Scientist: The target is a bacterial HTH hxlR-type domain-containing protein: MAKIEIKDALFPDCPIRNILSRIGDKWSLLVLYTLSGSSVMRFNVLQKNIPDISQKMLTVTLRALEEDGLVKRVIYAEVPPRVEYSLTDRAKSLLPCIDSLIAWAGENMAAILSDRMRSKVG

The starting nanobody, numbered sequentially along its chain, is: EVQLVESGGGLVQPGRSLTLSCAASGFDVEVNRMGWYRQAPGKQRELVAAIRFDRLDYADSVKGRFTISRDNAKNSIYLQMNSLRPEDTALYYCARFAPFSGDEPDVWGQGTQVTVSS

The predicted pose of the binder on its target:
Amino acid sequence: MAKIEIKDALFPDCPIRNILSRIGDKWSLLVLYTLSGSSVMRFNVLQKNIPDISQKMLTVTLRALEEDGLVKRVIYAEVPPRVEYSLTDRAKSLLPCIDSLIAWAGENMAAILSDRMRSKVG
Amino acid sequence: EVQLVESGGGLVQPGRSLTLSCAASGFDVEVNRMGWYRQAPGKQRELVAAIRFDRLDYADSVKGRFTISRDNAKNSIYLQMNSLRPEDTALYYCARFAPFSGDEPDVWGQGTQVTVSS
């Protein structure tokens, strides 16, 4: 079994550093939330719902999410083949954690922006 | 295809209870914010209760009397309505909120009528 490459050479066993390097980007979160809206989705539907993502970036993002067991990819032997993506149970357990972060951001963003503007005017 | 189907409405006397059910298909209620809305004759549709994961929200007018719940195995949500009053008379809708930052539902059921009358 091939090991997943760890991008943080200083702290290779740190769970938070590891997970942030894997899914700490906006594309990973957008794909996960988009998939929560339907039981399954095809690639072109995902891209339509995230119109600013490139095909290459969506492909890379889905591969990484599948490698980490957050997205399930199923191929149906049809002509042409039908490929469907869905959330795994692991991903469903992650969504509440992300929701808490987003809720915190919503509560604090006005104050953060105000503080940011003061530091620039100074 | 994403669908919501409500059931359980009816005519009840004041002070009695009803349980509304909403069955979802095409998506999992477990990972979506779901809610119950109601619309009385001549009034705007208003949020009654909402659920997402372990977070529950209620309109002030129903707190302590209504309880929203979820059954992930049946892919359904429920509204337990106790101590019903005539002002609770309305068409009750099940709804799913848009997956990203919307306070606006993107999927609605057809509605089930609740009438509280002597």

All structures and binding outcomes here are computed, not measured.

The first step is G26S in CDR1, where the binder's Gly26 hydrogen-bonds through its backbone to target Ser39. Which is predicted to bind more tightly, variant or start?

Colleague: Neither; they look equivalent, so the start remains the current lead. Ser26 keeps the same bonds, which need no particular side chain.

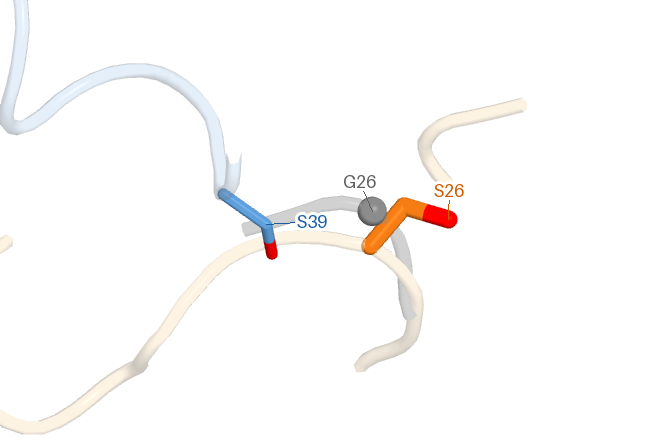
G26S beside target Ser39, with the old side chain gray, the new one orange and the target's residues blue. Each close-up shows one of several predicted models, with close polar atoms joined by dashes; only those that persist from model to model count as bonds in the text.

Scientist: The binder's Asn32 hydrogen-bonds to the backbone of target Ser36, and its Phe53 rests against target Leu95, Pro96 and Asp99. What does N32Q+F53V do to the complex?

Colleague: It greatly weakens predicted binding. No reliable arrangement emerges. Longer glutamine may miss the hydrogen bond and valine may cover too little surface, but their effects can't be separated.

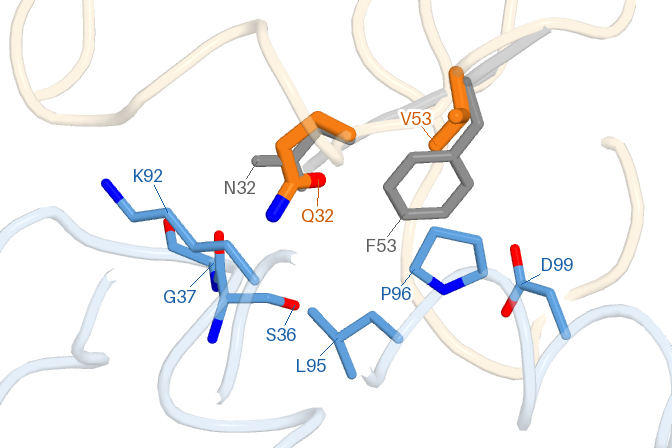
N32Q+F53V laid onto the earlier design's pose, near target Ser36, Leu95, Pro96 and Asp99.

Scientist: In CDR2, Arg52 lies against target Asp99 and forms a salt bridge with it. Is predicted binding better after R52K?

Colleague: Not better; about unchanged. Lysine preserves both contacts, suggesting that either positive side chain serves.

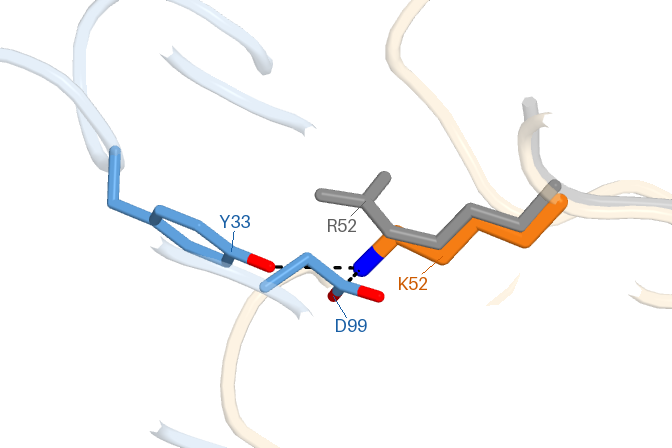
R52K with target Tyr33 and Asp99.

Scientist: Could R52Y, at that same salt bridge, cost the binder some grip?

Colleague: Yes, the modelled grip loosens. The variant can't be placed with confidence, but tyrosine lacks the charge that arginine and lysine share, which probably matters beside Asp99.

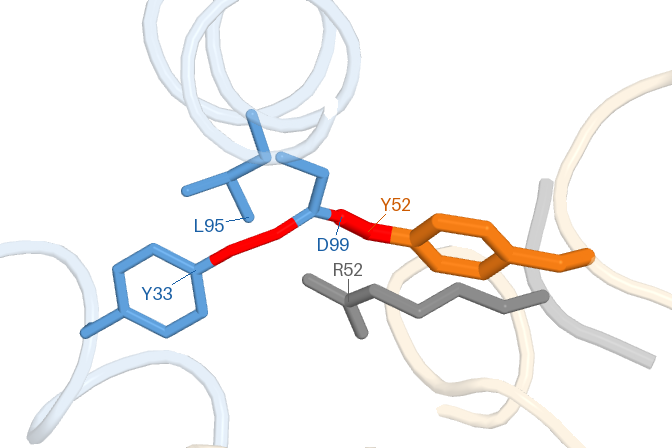
R52Y with target Tyr33, Leu95 and Asp99.

Scientist: The binder's Val31 nestles among target Ser36, Lys92 and Leu95, while its Ala98 has no steady contact. True or false: V31I+A98D weakens binding.

Colleague: True, it is predicted to be weaker, with no dependable structure. Extra bulk at 31 or the new charge in CDR3 could be responsible.

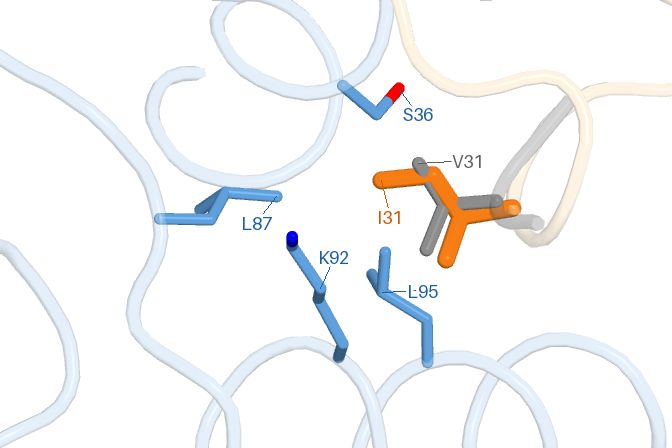
V31I with target Ser36, Leu87, Lys92 and Leu95.

Scientist: F53T replaces the binder's ring over target Leu95, Pro96 and Asp99. Is it likely to strengthen binding?

Colleague: No, it is expected to weaken it. The new contacts are uncertain, but small, polar threonine seems a poor cover for this largely nonpolar patch of helix.

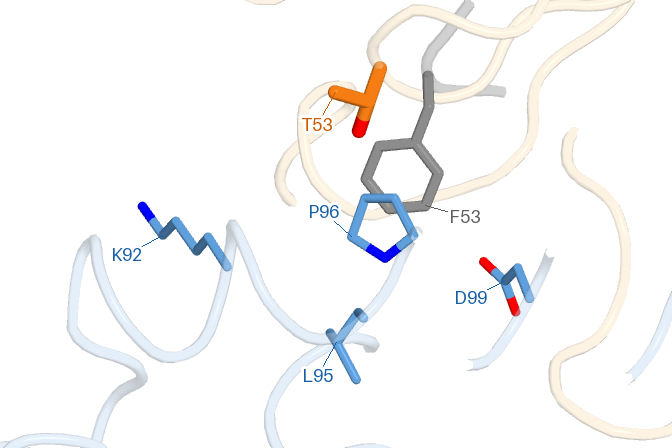
F53T with target Leu95, Pro96 and Asp99.

Scientist: R52K+F100Y changes both the bridge to target Asp99 and CDR3's Phe100, which lies on target Leu30, Tyr33 and Thr34. Does the variant or the current lead bind more tightly?

Colleague: Neither, by prediction. Lys52 keeps the bridge, while Tyr100 packs only against Leu30. The ring's full set of contacts may be dispensable.

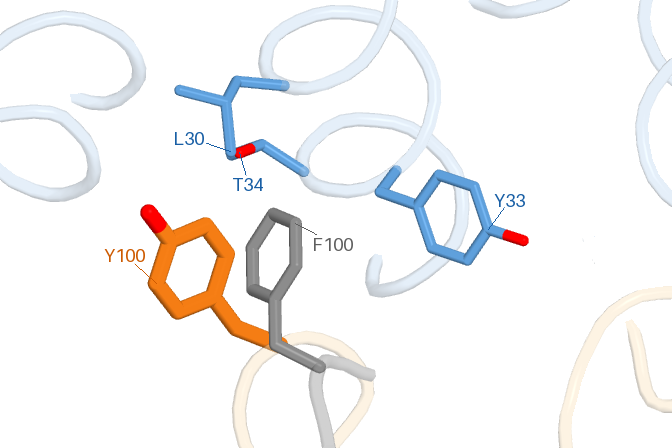
F100Y with target Leu30, Tyr33 and Thr34.

Scientist: Back at the binder's ring on target Leu95, Pro96 and Asp99, what does F53L do to the strength of the complex?

Colleague: It weakens it in the prediction, leaving no trustworthy pose. Leucine is hydrophobic too, so the patch probably favors phenylalanine's broad, flat shape.

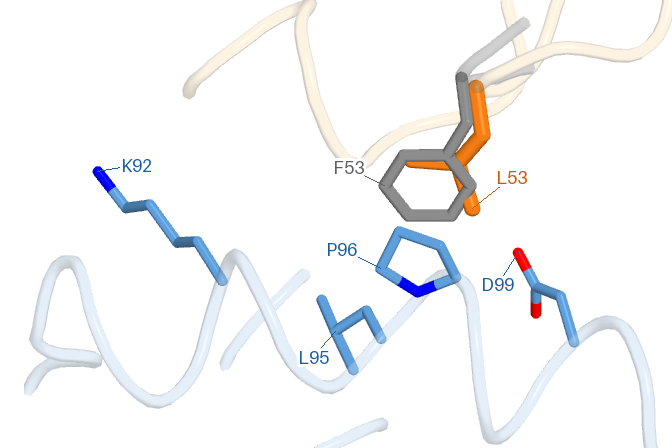
F53L with target Leu95, Pro96 and Asp99.

Scientist: F53I+F100M replaces the binder's rings on both target helices, around Leu95 and Tyr33. Is predicted binding better, or not?

Colleague: It's worse, and the placement is unresolved. Losing Phe53 could account for that, given the single replacements there, but methionine's share is unknown.

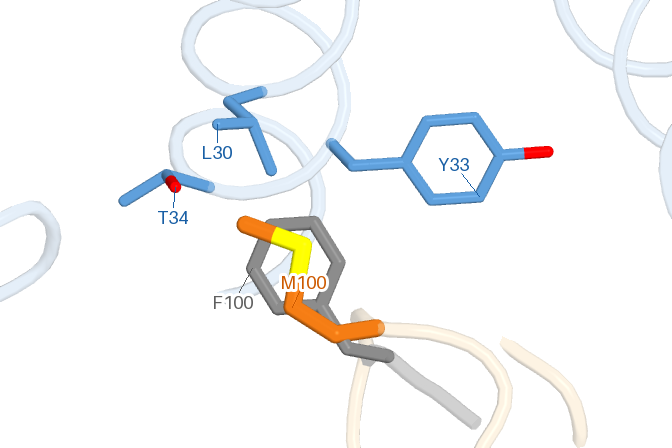
F100M with target Leu30, Tyr33 and Thr34.

Scientist: Could G26Q, where the binder's backbone bonds to target Ser39, cost some grip?

Colleague: No, the computed grip stays about as before. The bonds persist, so there appears to be room for a longer side chain.

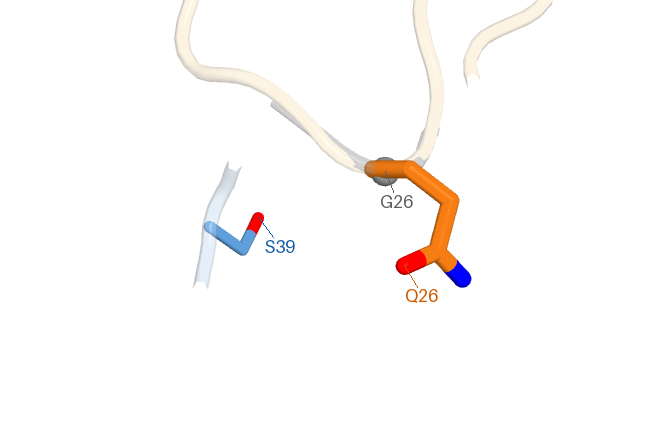
G26Q with target Ser39.

Scientist: CDR3's Pro99 only grazes target Tyr33, Ser36 and Gly37. True or false: P99L makes a weaker binder.

Colleague: False; predicted binding barely shifts. Leucine brushes those residues and target Thr34, apparently too lightly to matter. The start is still the current lead.

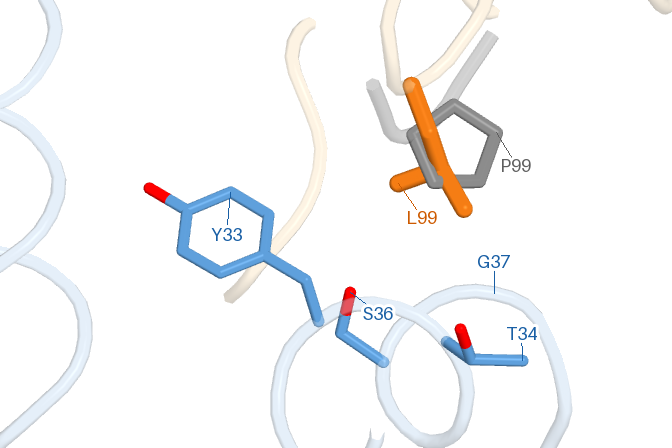
P99L with target Tyr33, Thr34, Ser36 and Gly37.

Scientist: Is V31W, at the binder's valine among target Ser36, Lys92 and Leu95, likely to strengthen binding?

Colleague: No, the prediction is weaker binding, without a settled pose. Tryptophan is probably too large for this space between helices.

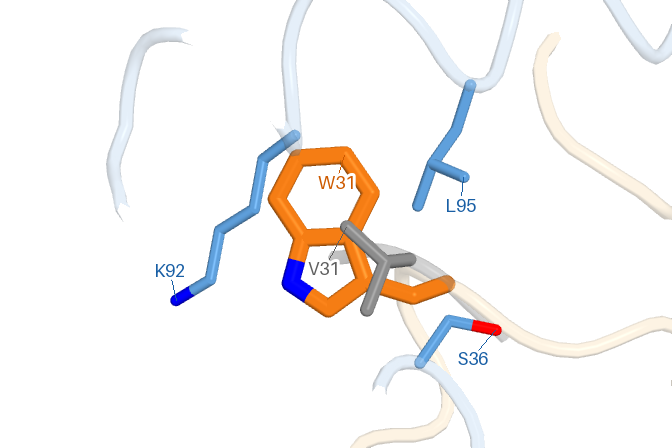
V31W with target Ser36, Lys92 and Leu95.

Scientist: G26H+F100V alters the binder's glycine at target Ser39 and its ring on target Leu30, Tyr33 and Thr34. Which binds more tightly, this variant or the current lead?

Colleague: The variant is predicted to, and it becomes the current lead. His26 keeps the backbone bonds, Val100 only skims the ring's former partners, and the binder's Pro99 now settles against target Gly37. A smaller residue may let CDR3 sit differently, but neither replacement appears alone, so neither can take the credit.

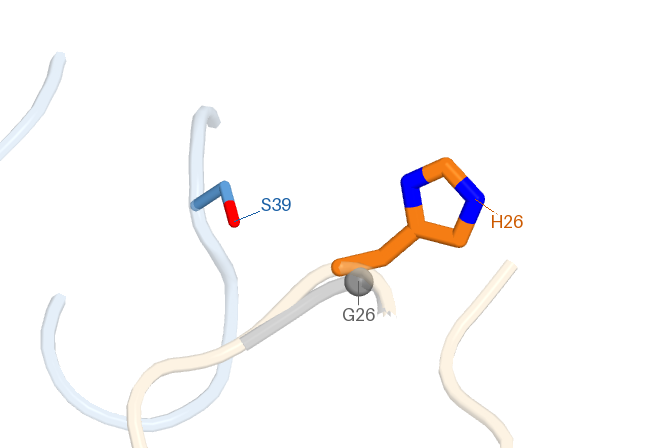
G26H with target Ser39.

Scientist: In this lead, CDR1's Asp28 forms a salt bridge with target Lys92. What does D28Y do to the complex?

Colleague: It weakens the modelled binding. Tyrosine lies against target Ser39 and Lys92, but the bridge is gone, as is the backbone hydrogen bond from binder Phe27 to Ser39. The added packing apparently can't repay those losses.

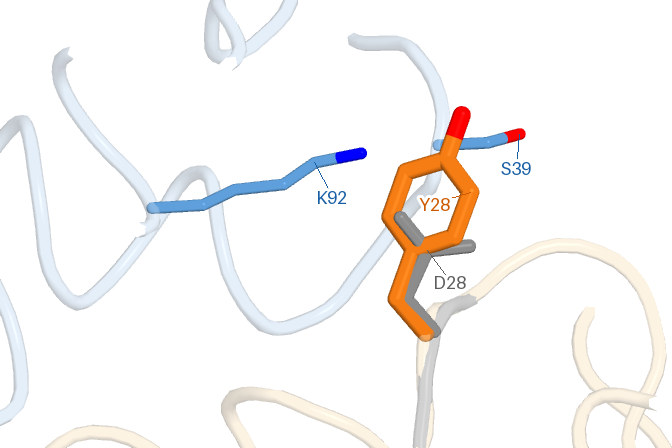
D28Y with target Ser39 and Lys92.

Scientist: With the binder's Pro99 now against target Gly37, is binding better after P99E?

Colleague: No, it's predicted to be far worse. There is no reliable structure to inspect, though a charge pressed against the end of that target helix could be costly to shield from water.

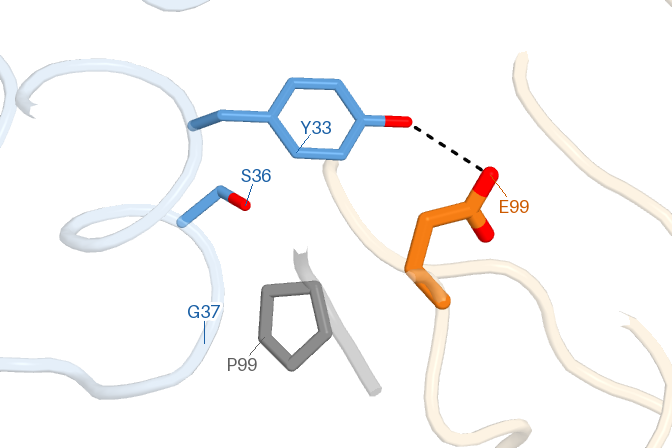
P99E with target Tyr33, Ser36 and Gly37.

Scientist: CDR1's Glu30 makes only glancing contact with target Lys92. Could E30S loosen the grip?

Colleague: No, the predicted grip holds about level, and the lead keeps Glu30. Serine makes no steady contact, which suggests binder Asp28 is the important partner for that lysine.

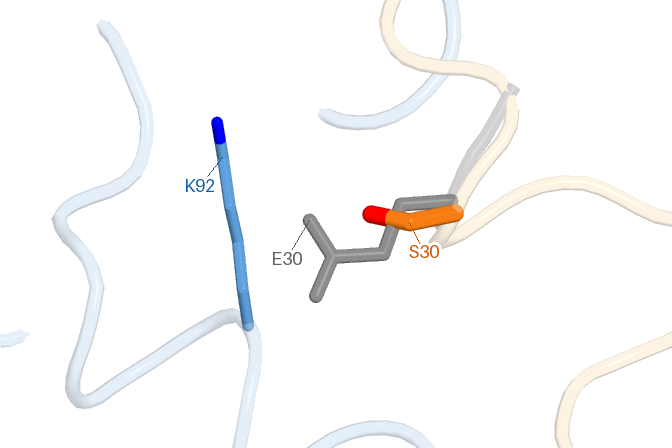
E30S with target Lys92.

Scientist: True or false: P99I, replacing the binder's proline against target Gly37, weakens binding.

Colleague: True, as computed. Isoleucine packs against target Tyr33 and Gly37, but binder Arg96 loses its own packing on Gly37. Branching near the backbone may disturb the loop. Leucine was tolerated, though in the earlier lead, so the comparison is imperfect.

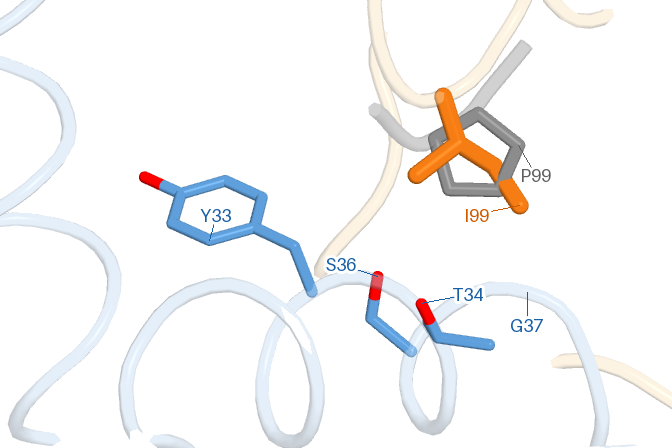
P99I with target Tyr33, Thr34, Ser36 and Gly37.

Scientist: R52Q+F53V changes the binder's bridge to target Asp99 and its ring on Leu95, Pro96 and Asp99. Is that likely to strengthen binding?

Colleague: No, it is expected to weaken it greatly, and no convincing pose emerges. Removing the charge and the ring together plausibly strips CDR2 of much of its hold.

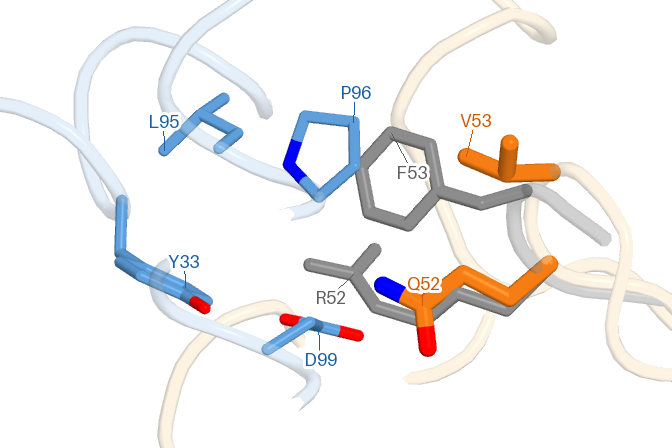
R52Q+F53V laid onto the earlier design's pose, near target Tyr33, Leu95, Pro96 and Asp99.

Scientist: CDR3's Gly102 has no steady contact with the target. Which binds more tightly, the G102L variant or the current lead?

Colleague: The variant, by a large predicted margin, so it becomes the current lead. Leu102 only brushes target Tyr33 and Asp99, which doesn't explain so large a gain. Replacing a flexible glycine might steady the loop.

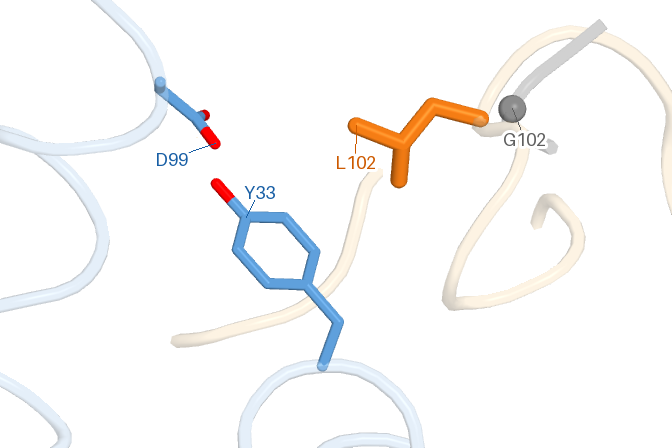
G102L with target Tyr33 and Asp99.

Scientist: Which design ranks highest overall?

Colleague: The one carrying G26H+F100V+G102L. Its predicted binding is far better than the start's, and its interface is modelled with moderate confidence. Its sequence is: EVQLVESGGGLVQPGRSLTLSCAASHFDVEVNRMGWYRQAPGKQRELVAAIRFDRLDYADSVKGRFTISRDNAKNSIYLQMNSLRPEDTALYYCARFAPVSLDEPDVWGQGTQVTVSS

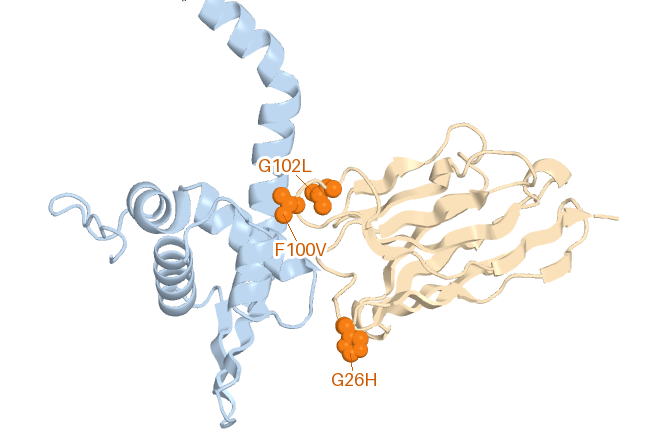
The whole final complex, with the target pale blue, the binder pale orange and the side chains changed by G26H+F100V+G102L as orange spheres.

Scientist: What does this target want from a binder?

Colleague: Along the target helix bearing Lys92, Leu95, Pro96 and Asp99, the predictions favor nonpolar packing flanked by complementary charges. The binder supplies Phe53 and a compact Val31 for packing, Asp28 for target Lys92, and arginine or lysine at 52 for target Asp99.

Target Ser36, Gly37 and Ser39 take hydrogen bonds from the binder's Asn32, its Arg96 and its backbone at 26 and 27, respectively. Binder position 26 accepts varied side chains, and 30 tolerates serine. In CDR3, the favored combination is Pro99 against target Gly37, Val100, which packs against target Tyr33 in the final model, and leucine at 102.

The predictions argue against smaller, nonaromatic residues at 53, a bulky one at 31, losing the charge at 28 or 52, and glutamate or isoleucine at 99.